The patch of actin that this binder covers is an exposed strand, a neighboring helix with both hydrophobic and charged side chains, and the loops around them. The binder, a 77-residue miniprotein, lays a strand of its own alongside actin's.

Actin target: MGTLDKPAVIIDNGSGHVKAGIAGEEAPSCVFPALVGRPKHEAMMAGVDKREYYMGDEAIAKKGVLSLSYPIEHGIVKDWSDMEKVWHYTFFDALRVNPEEHAVVVSEAPMNPRKNRERMIEMLFEKFSCPAAYIVIQERVDAITSLIGLIGNE

Starting binder: SEEEAFDQNQNNVFLYLKGQSKTDPKINYVFQLIKNMKTGEARYRVYLYKGGKLKRLKLKLDTEDQGMSAWMKLAIQ

In silico complex, binder last:
């Protein structure tokens, strides 16, 4: 049985914002918009900034020239391709961690269907190679994070 | 069903642990723990995991140790 040496990564998936951090810290270290921004028209992007999509606060800063996509509606993932981009940004750009080395705590809405939860698990395992995942409703994230830190973080 | 009602409880925390099969690297096994944080009641399951899909094994698992032991017999940690 493998025990992870590093604290869990916590991702609270809101329809408007992602709140992410490391277990054992007082507050989320990162808060950013839960969206993917794509150029409305490729000719509107200036200079060397010619990316296919933009994330986080940068996307908000450029919202006048971007079409914004929100992969989470009413707490439920509706666009899995864009959700993958949001999680990729969360791990690699915002938190700057390797998801292969951490258990991950991910929040869900109370009415999240079982198949949606299983799809979240599939993505974490297949696209991010997480060794372990906890799924918990959003209102219990703080309580569960304390318990997970006590059990898995030592 | 009773099982479906348990699984849908909002007080549940779900834990999934993935481990590669000892005998076939194309297969994984997943240990699932579901714990109701209000009542303390828990359920334990082991799944065959292949191609992104979970298939529950028919095991009687009444304790975490039974579930973990069954999973450890199948998977590398």
């Amino acid at each position: 049985m493998g025990t992870l040496d590093k604290p869990a990564v916590i991702i609270d998936n809101g329809s408007g914002h992602v709140k992410a951090g490391i277990a054992g810290e007082e507050a989320p270290s990162c808060v950013f918009p839960a969206l993917v921004g794509r150029p409305k028209h490729e000719a509107m992007m200036a200079g060397v900034d010619k990316r296919e999509y933009y994330m986080g606060d940068e996307a908000i800063a450029k919202k006048g020239v971007l079409s914004l996509s929100y992969p989470i509606e009413h707490g439920i993932v509706k666009d899995w391709s864009d959700m993958e981009k949001v999680w990729h940004y969360t791990f690699f750009d915002a938190l700057r961690v390797n998801p292969e080395e951490h258990a991950v705590v991910v929040s869900e809405a109370p009415m999240n269907p079982r198949k949606n939860r299983e799809r979240m698990i599939e993505m974490l395992f297949e696209k991010f190679s997480c060794p372990a995942a906890y799924i918990v409703i959003q209102e219990r994230v703080d309580a569960i994070t304390s318990l997970i830190g006590l059990i898995g973080n030592e | 069903s009773e099982e479906e009602a348990f699984d849908q409880n909002q007080n549940n925390v779900f834990l999934y642990l993935k481990g590669q099969s000892k005998t076939d690297p194309k297969i994984n096994y997943v240990f699932q723990l579901i714990k109701n944080m209000k009542t303390g009641e828990a359920r334990y399951r082991v799944y065959l995991y292949k191609g992104g899909k979970l298939k529950r094994l028919k095991l009687k698992l009444d304790t975490e140790d039974q579930g973990m032991s069954a999973w450890m017999k199948l998977a590398i940690q």

Nothing here is measured in a lab: every structure is computed, and every outcome is a model's judgment of the interface. Each design is built on and compared with the best so far, called the reference. Substitutions are always in the binder.

## Design 1: Phe14Tyr + Lys18Arg

Under Phe14Tyr + Lys18Arg, the interface is predicted to weaken. Tyr14 keeps phenylalanine's contacts with actin's Arg117 and Ile135. Arg18 still touches actin's Phe125 but loses lysine's backbone hydrogen bond to Pro131, which may loosen the end of the strand pairing.

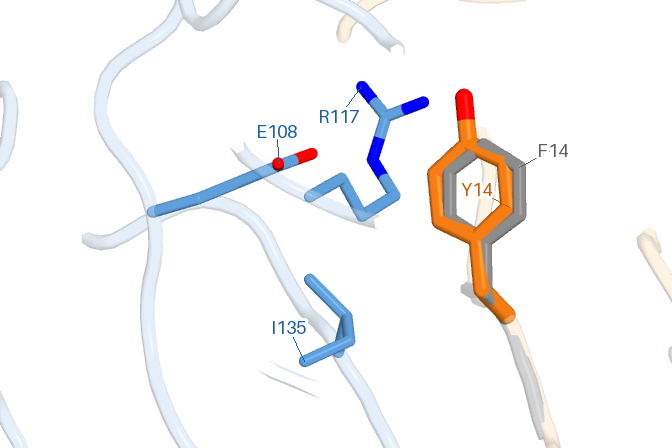
Phe14Tyr beside actin's Glu108, Arg117 and Ile135, with the old side chain gray, the new one orange and target residues blue. The close-ups each come from a single predicted structure, whose polar contacts are dashed; the text counts only contacts that most of the models share.

## Design 2: Leu48Glu

Leu48Glu seems unfavorable to predicted binding. Neither side chain has a steady contact with actin, so the effect is probably indirect. The binder gains salt bridges to actin's Arg114 but loses Lys18's hydrogen bond to the target's Phe125 backbone.

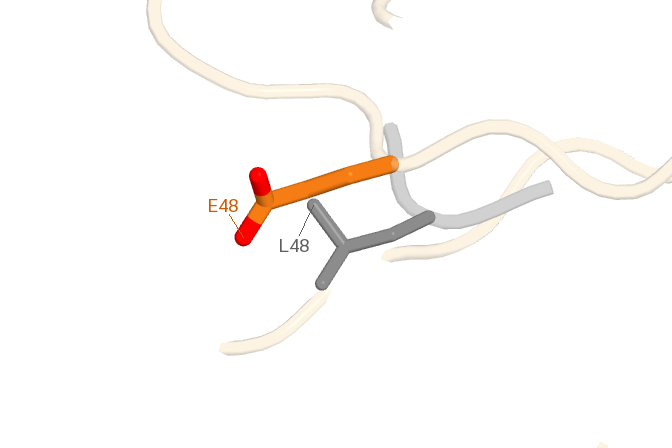
Leu48Glu, with no actin residue close enough to draw.

## Design 3: Phe14Tyr + Val46Ile

The model rates Phe14Tyr + Val46Ile as strongly affinity-enhancing, and it becomes the reference. Tyr14 keeps the old packing and now hydrogen bonds to actin's Arg117, while the binder's Glu3 and Asp7 form salt bridges with Arg114. Position 46 has no steady target contact before or after. Tyr14 was also in the weaker design 1, so it cannot take the credit alone.

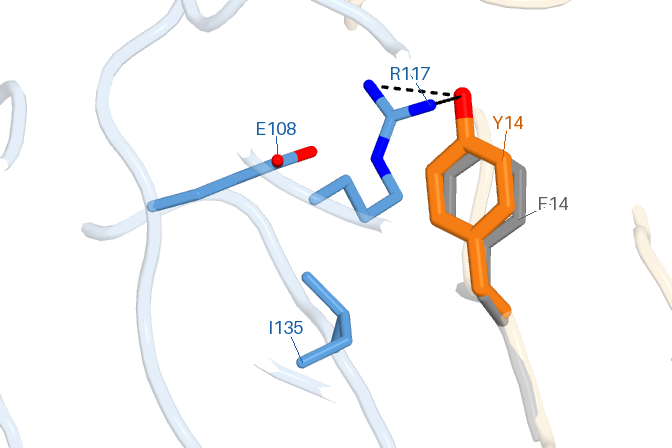
Phe14Tyr among actin's Glu108, Arg117 and Ile135.

## Design 4: Asp7Asn

In the Asp7Asn variant, modelled binding is far weaker than in the reference. Asp7 forms a salt bridge with actin's Arg114 and a hydrogen bond involving backbone with Arg117, whereas Asn7 only grazes them. The two side chains are similar in size, which suggests that the negative charge matters.

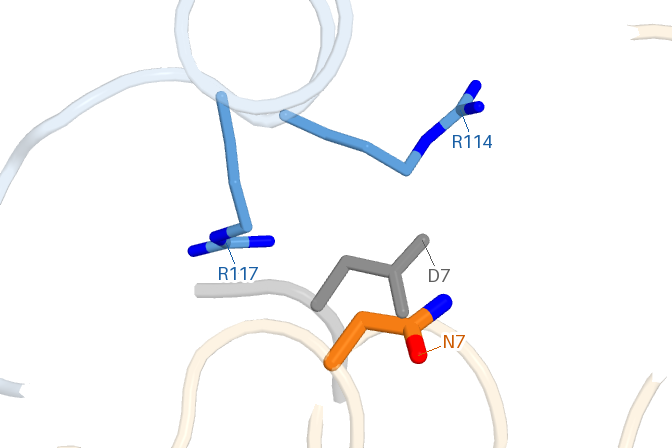
Asp7Asn near actin's Arg114 and Arg117.

## Design 5: Gln77Glu

With Gln77Glu, expected affinity drops sharply. The binder's last residue only brushes actin's Met1 in either form. Glu3 loses its salt bridge to the target's Arg114, but the contacts do not explain so large an effect.

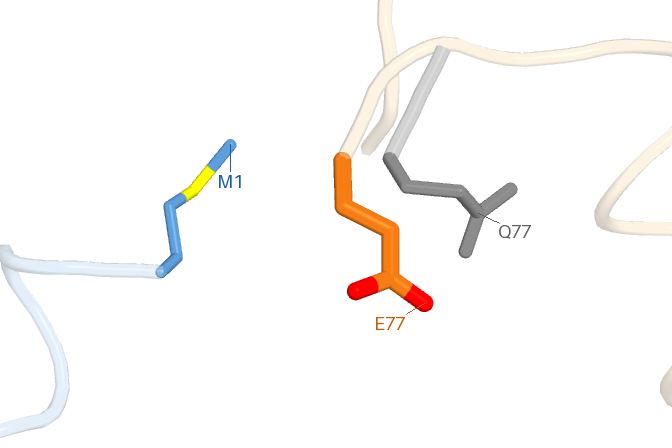
Gln77Glu near actin's Met1.

## Design 6: Asp7Glu

By the model's reckoning, Asp7Glu binds more weakly than the reference. Glutamate preserves the salt bridge to actin's Arg114 but not the packing against it, and both this position and Tyr14 lose their hydrogen bonds to the target's Arg117. Charge alone appears insufficient, with the shorter aspartate fitting better.

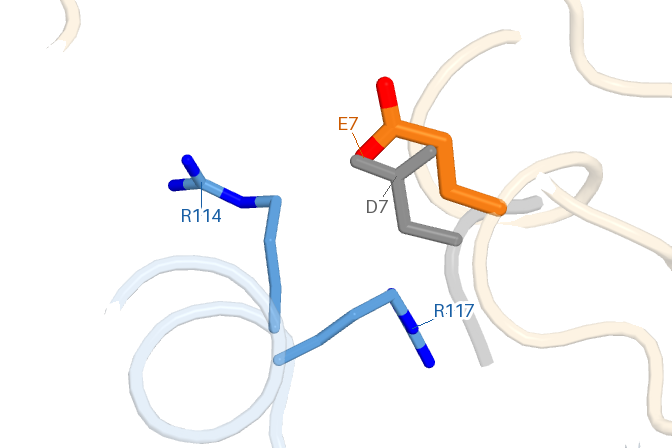
Asp7Glu beside actin's Arg114 and Arg117.

## Design 7: Tyr16Trp

Tyr16Trp is predicted to weaken the interface. Tryptophan keeps the backbone bond to actin's Ala133 and the packing on Ile121 and Phe125, but trades Ile135 for Arg117. The larger ring may sit less comfortably between the target's helix and strand.

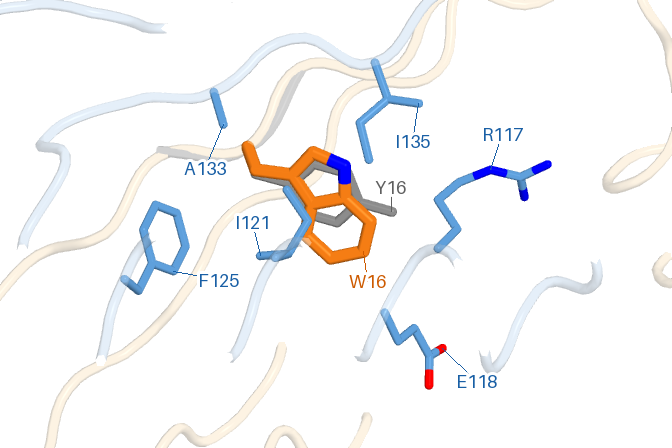
Tyr16Trp among actin's Arg117, Glu118, Ile121, Phe125, Ala133 and Ile135.

## Design 8: Tyr14Phe + Tyr47Phe

Placed in the reference, Tyr14Phe + Tyr47Phe looks very unfavorable to computed binding. Phe14 has no hydroxyl to bond with actin's Arg117, and the binder's Asp7 loses its bond to that arginine too. Position 47 hardly meets the target either way. This fits a useful role for Tyr14's hydroxyl, without isolating it.

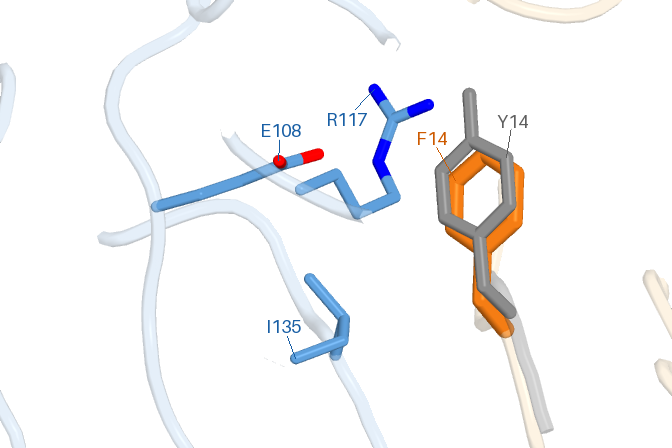
Tyr14Phe beside actin's Glu108, Arg117 and Ile135.

## Design 9: Asp7Glu + Met37Glu

Asp7Glu + Met37Glu is classed as strongly affinity-lowering in the prediction. Glu37 makes a salt bridge with actin's Arg140, which methionine only skimmed, but the binder's Asn11 loses its hydrogen bond there. Glu7 gives up aspartate's grip on the target's Arg114 and Arg117. The new ion pair apparently cannot offset these losses.

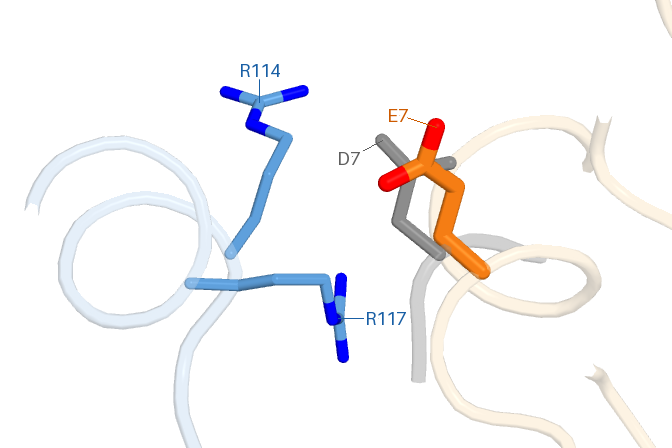
Asp7Glu near actin's Arg114 and Arg117.

## Design 10: Val13Met

In the Val13Met variant, predicted binding is about as strong as in the reference, which stays unchanged. Valine rests on actin's Val136, while methionine reaches Tyr134 and Ile144 instead. One set of hydrophobic contacts seems to stand in for another.

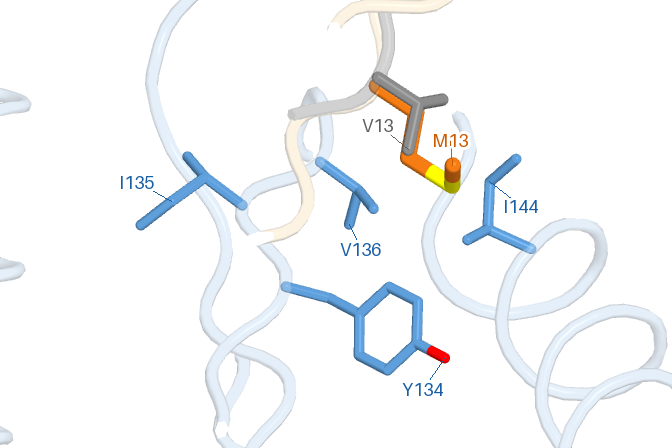
Val13Met among actin's Tyr134, Ile135, Val136 and Ile144.

## Design 11: Glu4Asp + Leu15Asp

With Glu4Asp + Leu15Asp, expected affinity falls steeply, and the model cannot place the binder reliably. In the reference, Glu4 scarcely reaches actin's Arg114, while Leu15 lies against Tyr134. Putting a charge in that hydrophobic contact is a plausible cause, especially as aspartate is a poor strand former.

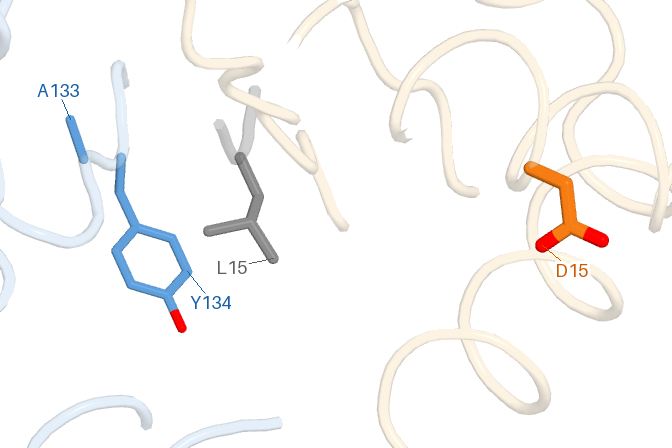
Leu15Asp laid onto the reference's pose, beside actin's Ala133 and Tyr134.

## Design 12: Gln10Met

By the model's reckoning, Gln10Met binds about as well as the reference, and it is not carried forward. Both side chains lean on actin's Pro110 and Ile137, so reach may matter more here than a polar tip.

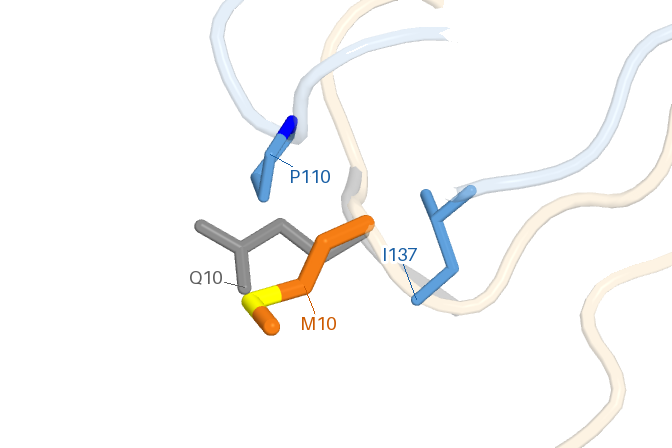
Gln10Met beside actin's Pro110 and Ile137.

## Design 13: Val13Lys + Tyr49Lys

Under Val13Lys + Tyr49Lys, the modelled interface becomes much weaker. Lys13 still touches actin's Val136 but brings a charge to a hydrophobic spot. Lys49 forms a salt bridge with the target's Glu126, while giving up tyrosine's hydrogen bonds and its packing on Phe125. Either change could be responsible.

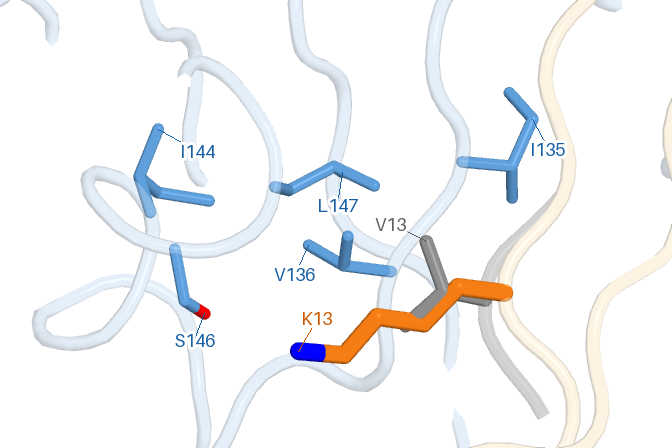
Val13Lys among actin's Ile135, Val136, Ile144, Ser146 and Leu147.

## Design 14: Tyr49Leu

Tyr49Leu seems highly favorable to predicted binding, and it becomes the reference. Leucine gives up tyrosine's hydrogen bonds to actin's Glu122 and Glu126, and packs against Phe125 and Glu126. Elsewhere, the binder's Glu4 gains a salt bridge to Arg114, and Lys18 a hydrogen bond to the Cys130 backbone. A compact hydrophobic side chain may let the whole binder settle better.

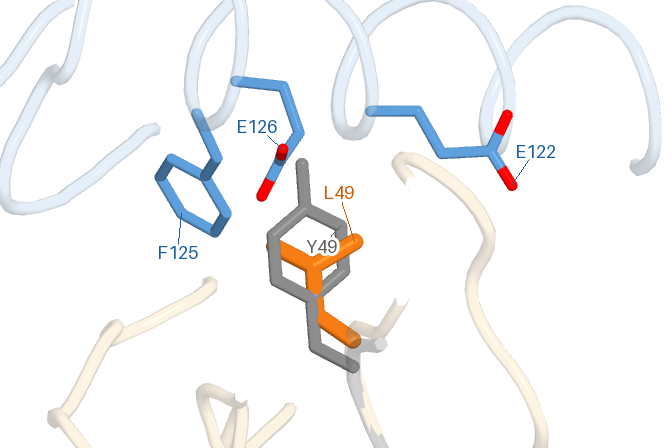
Tyr49Leu beside actin's Glu122, Phe125 and Glu126.

## Design 15: Leu17Ile + Gly52Glu

The model marks Leu17Ile + Gly52Glu as affinity-lowering. Position 17 stays at the margin of the contact. Glu52 reaches actin's Lys127 for a salt bridge that glycine could not make, but it also sits against the like-charged Glu126. That repulsion, or the loss of a flexible loop glycine, may outweigh the gain.

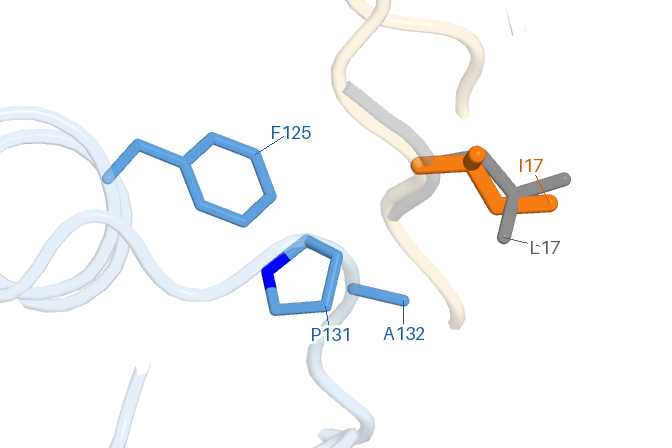
Leu17Ile near actin's Phe125, Pro131 and Ala132.

## Design 16: Gln10Asn + Lys18Arg

In the Gln10Asn + Lys18Arg variant, computed binding is weaker than in the reference. Asn10 picks up actin's Pro110 but loses a hydrogen bond to Arg140. Arg18 bonds to the backbone of the target's Ser129 in place of Phe125. Both designs containing Arg18 fare worse, though neither tests it alone.

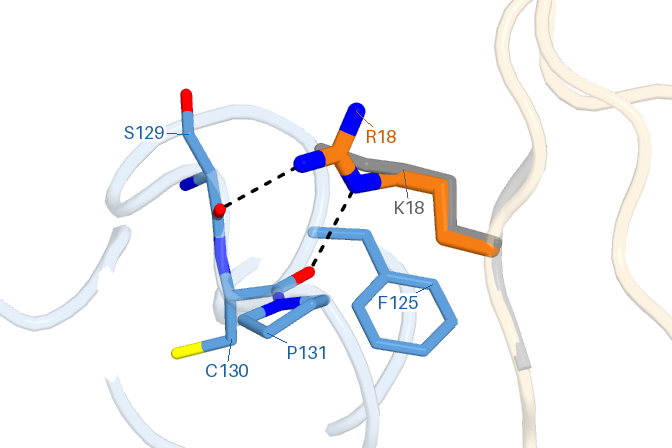
Lys18Arg among actin's Phe125, Ser129, Cys130 and Pro131.

## Design 17: Glu3Phe + Leu49Asp

With Glu3Phe + Leu49Asp, predicted affinity plunges, and no dependable pose emerges. Phenylalanine cannot make Glu3's salt bridge to actin's Arg114. Aspartate replaces leucine's hydrophobic contact on the target's Phe125 with a negative charge close to Glu126. Both changes could plausibly hurt.

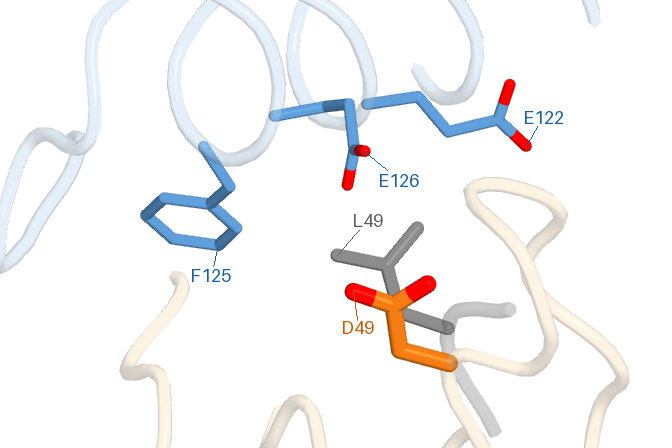
Leu49Asp near actin's Glu122, Phe125 and Glu126.

## Design 18: Lys18Asp

By the model's reckoning, Lys18Asp is a far weaker binder, and its position on actin is uncertain. Lys18 lies along the target's Phe125 and hydrogen bonds to the backbone of Phe125 and Cys130. Aspartate is short and cannot donate such bonds from its side chain, which probably explains the loss.

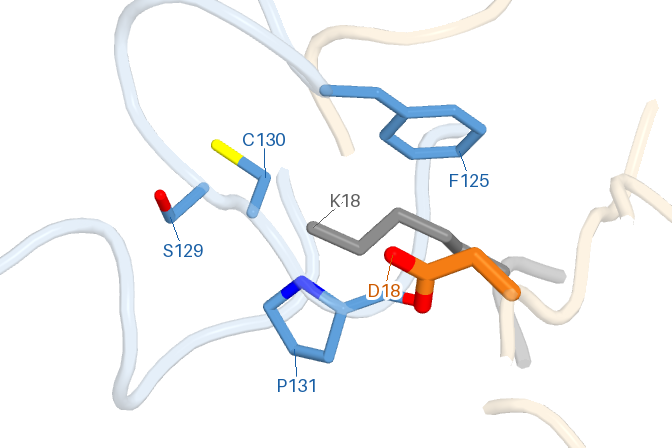
Lys18Asp laid onto the reference's pose, near actin's Phe125, Ser129, Cys130 and Pro131.

## What this surface asks of a binder

The best overall is design 14, which carries Phe14Tyr + Val46Ile + Tyr49Leu. It has a confidently modelled interface and is predicted to bind far better than the starting design.

Final binder: SEEEAFDQNQNNVYLYLKGQSKTDPKINYVFQLIKNMKTGEARYRIYLLKGGKLKRLKLKLDTEDQGMSAWMKLAIQ

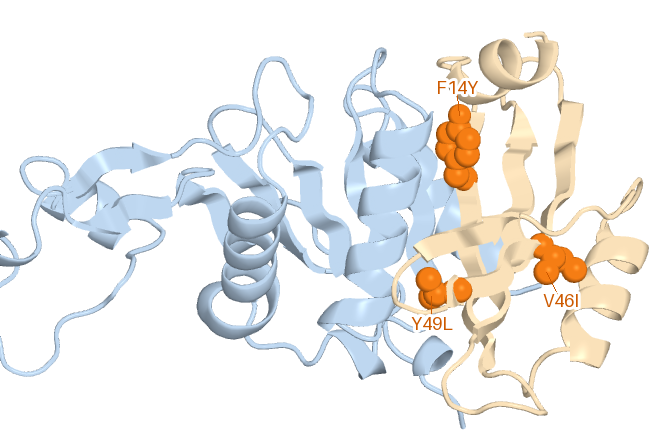
The final complex, with actin pale blue, the binder pale orange and the side chains that differ from the start as orange spheres.

The predictions favor a binder strand whose residues 14, 16 and 18 pair backbone to backbone with actin's Ile135, Ala133 and Pro131. Along it, the best design has tyrosine at 14 to bond with the target's Arg117, leucine at 15 against Tyr134, and tyrosine rather than tryptophan at 16, over Ile121 and Phe125. Lysine at 18 reaches backbone oxygens at the end of actin's helix.

Off that strand, the model prefers leucine at binder position 49, against actin's Phe125, and acidic residues facing Arg114, above all aspartate at 7. Positions 10 and 13 each accept methionine with little predicted change.

The predictions argue against neutralizing or lengthening Asp7 and against putting an acid at 18. Designs that place charges at the hydrophobic positions 13, 15 or 49 also fare badly, though always with a second substitution. A new salt bridge is no guarantee of a gain, and even positions with little or no actin contact, such as 48 and 77, can lower predicted affinity when made acidic.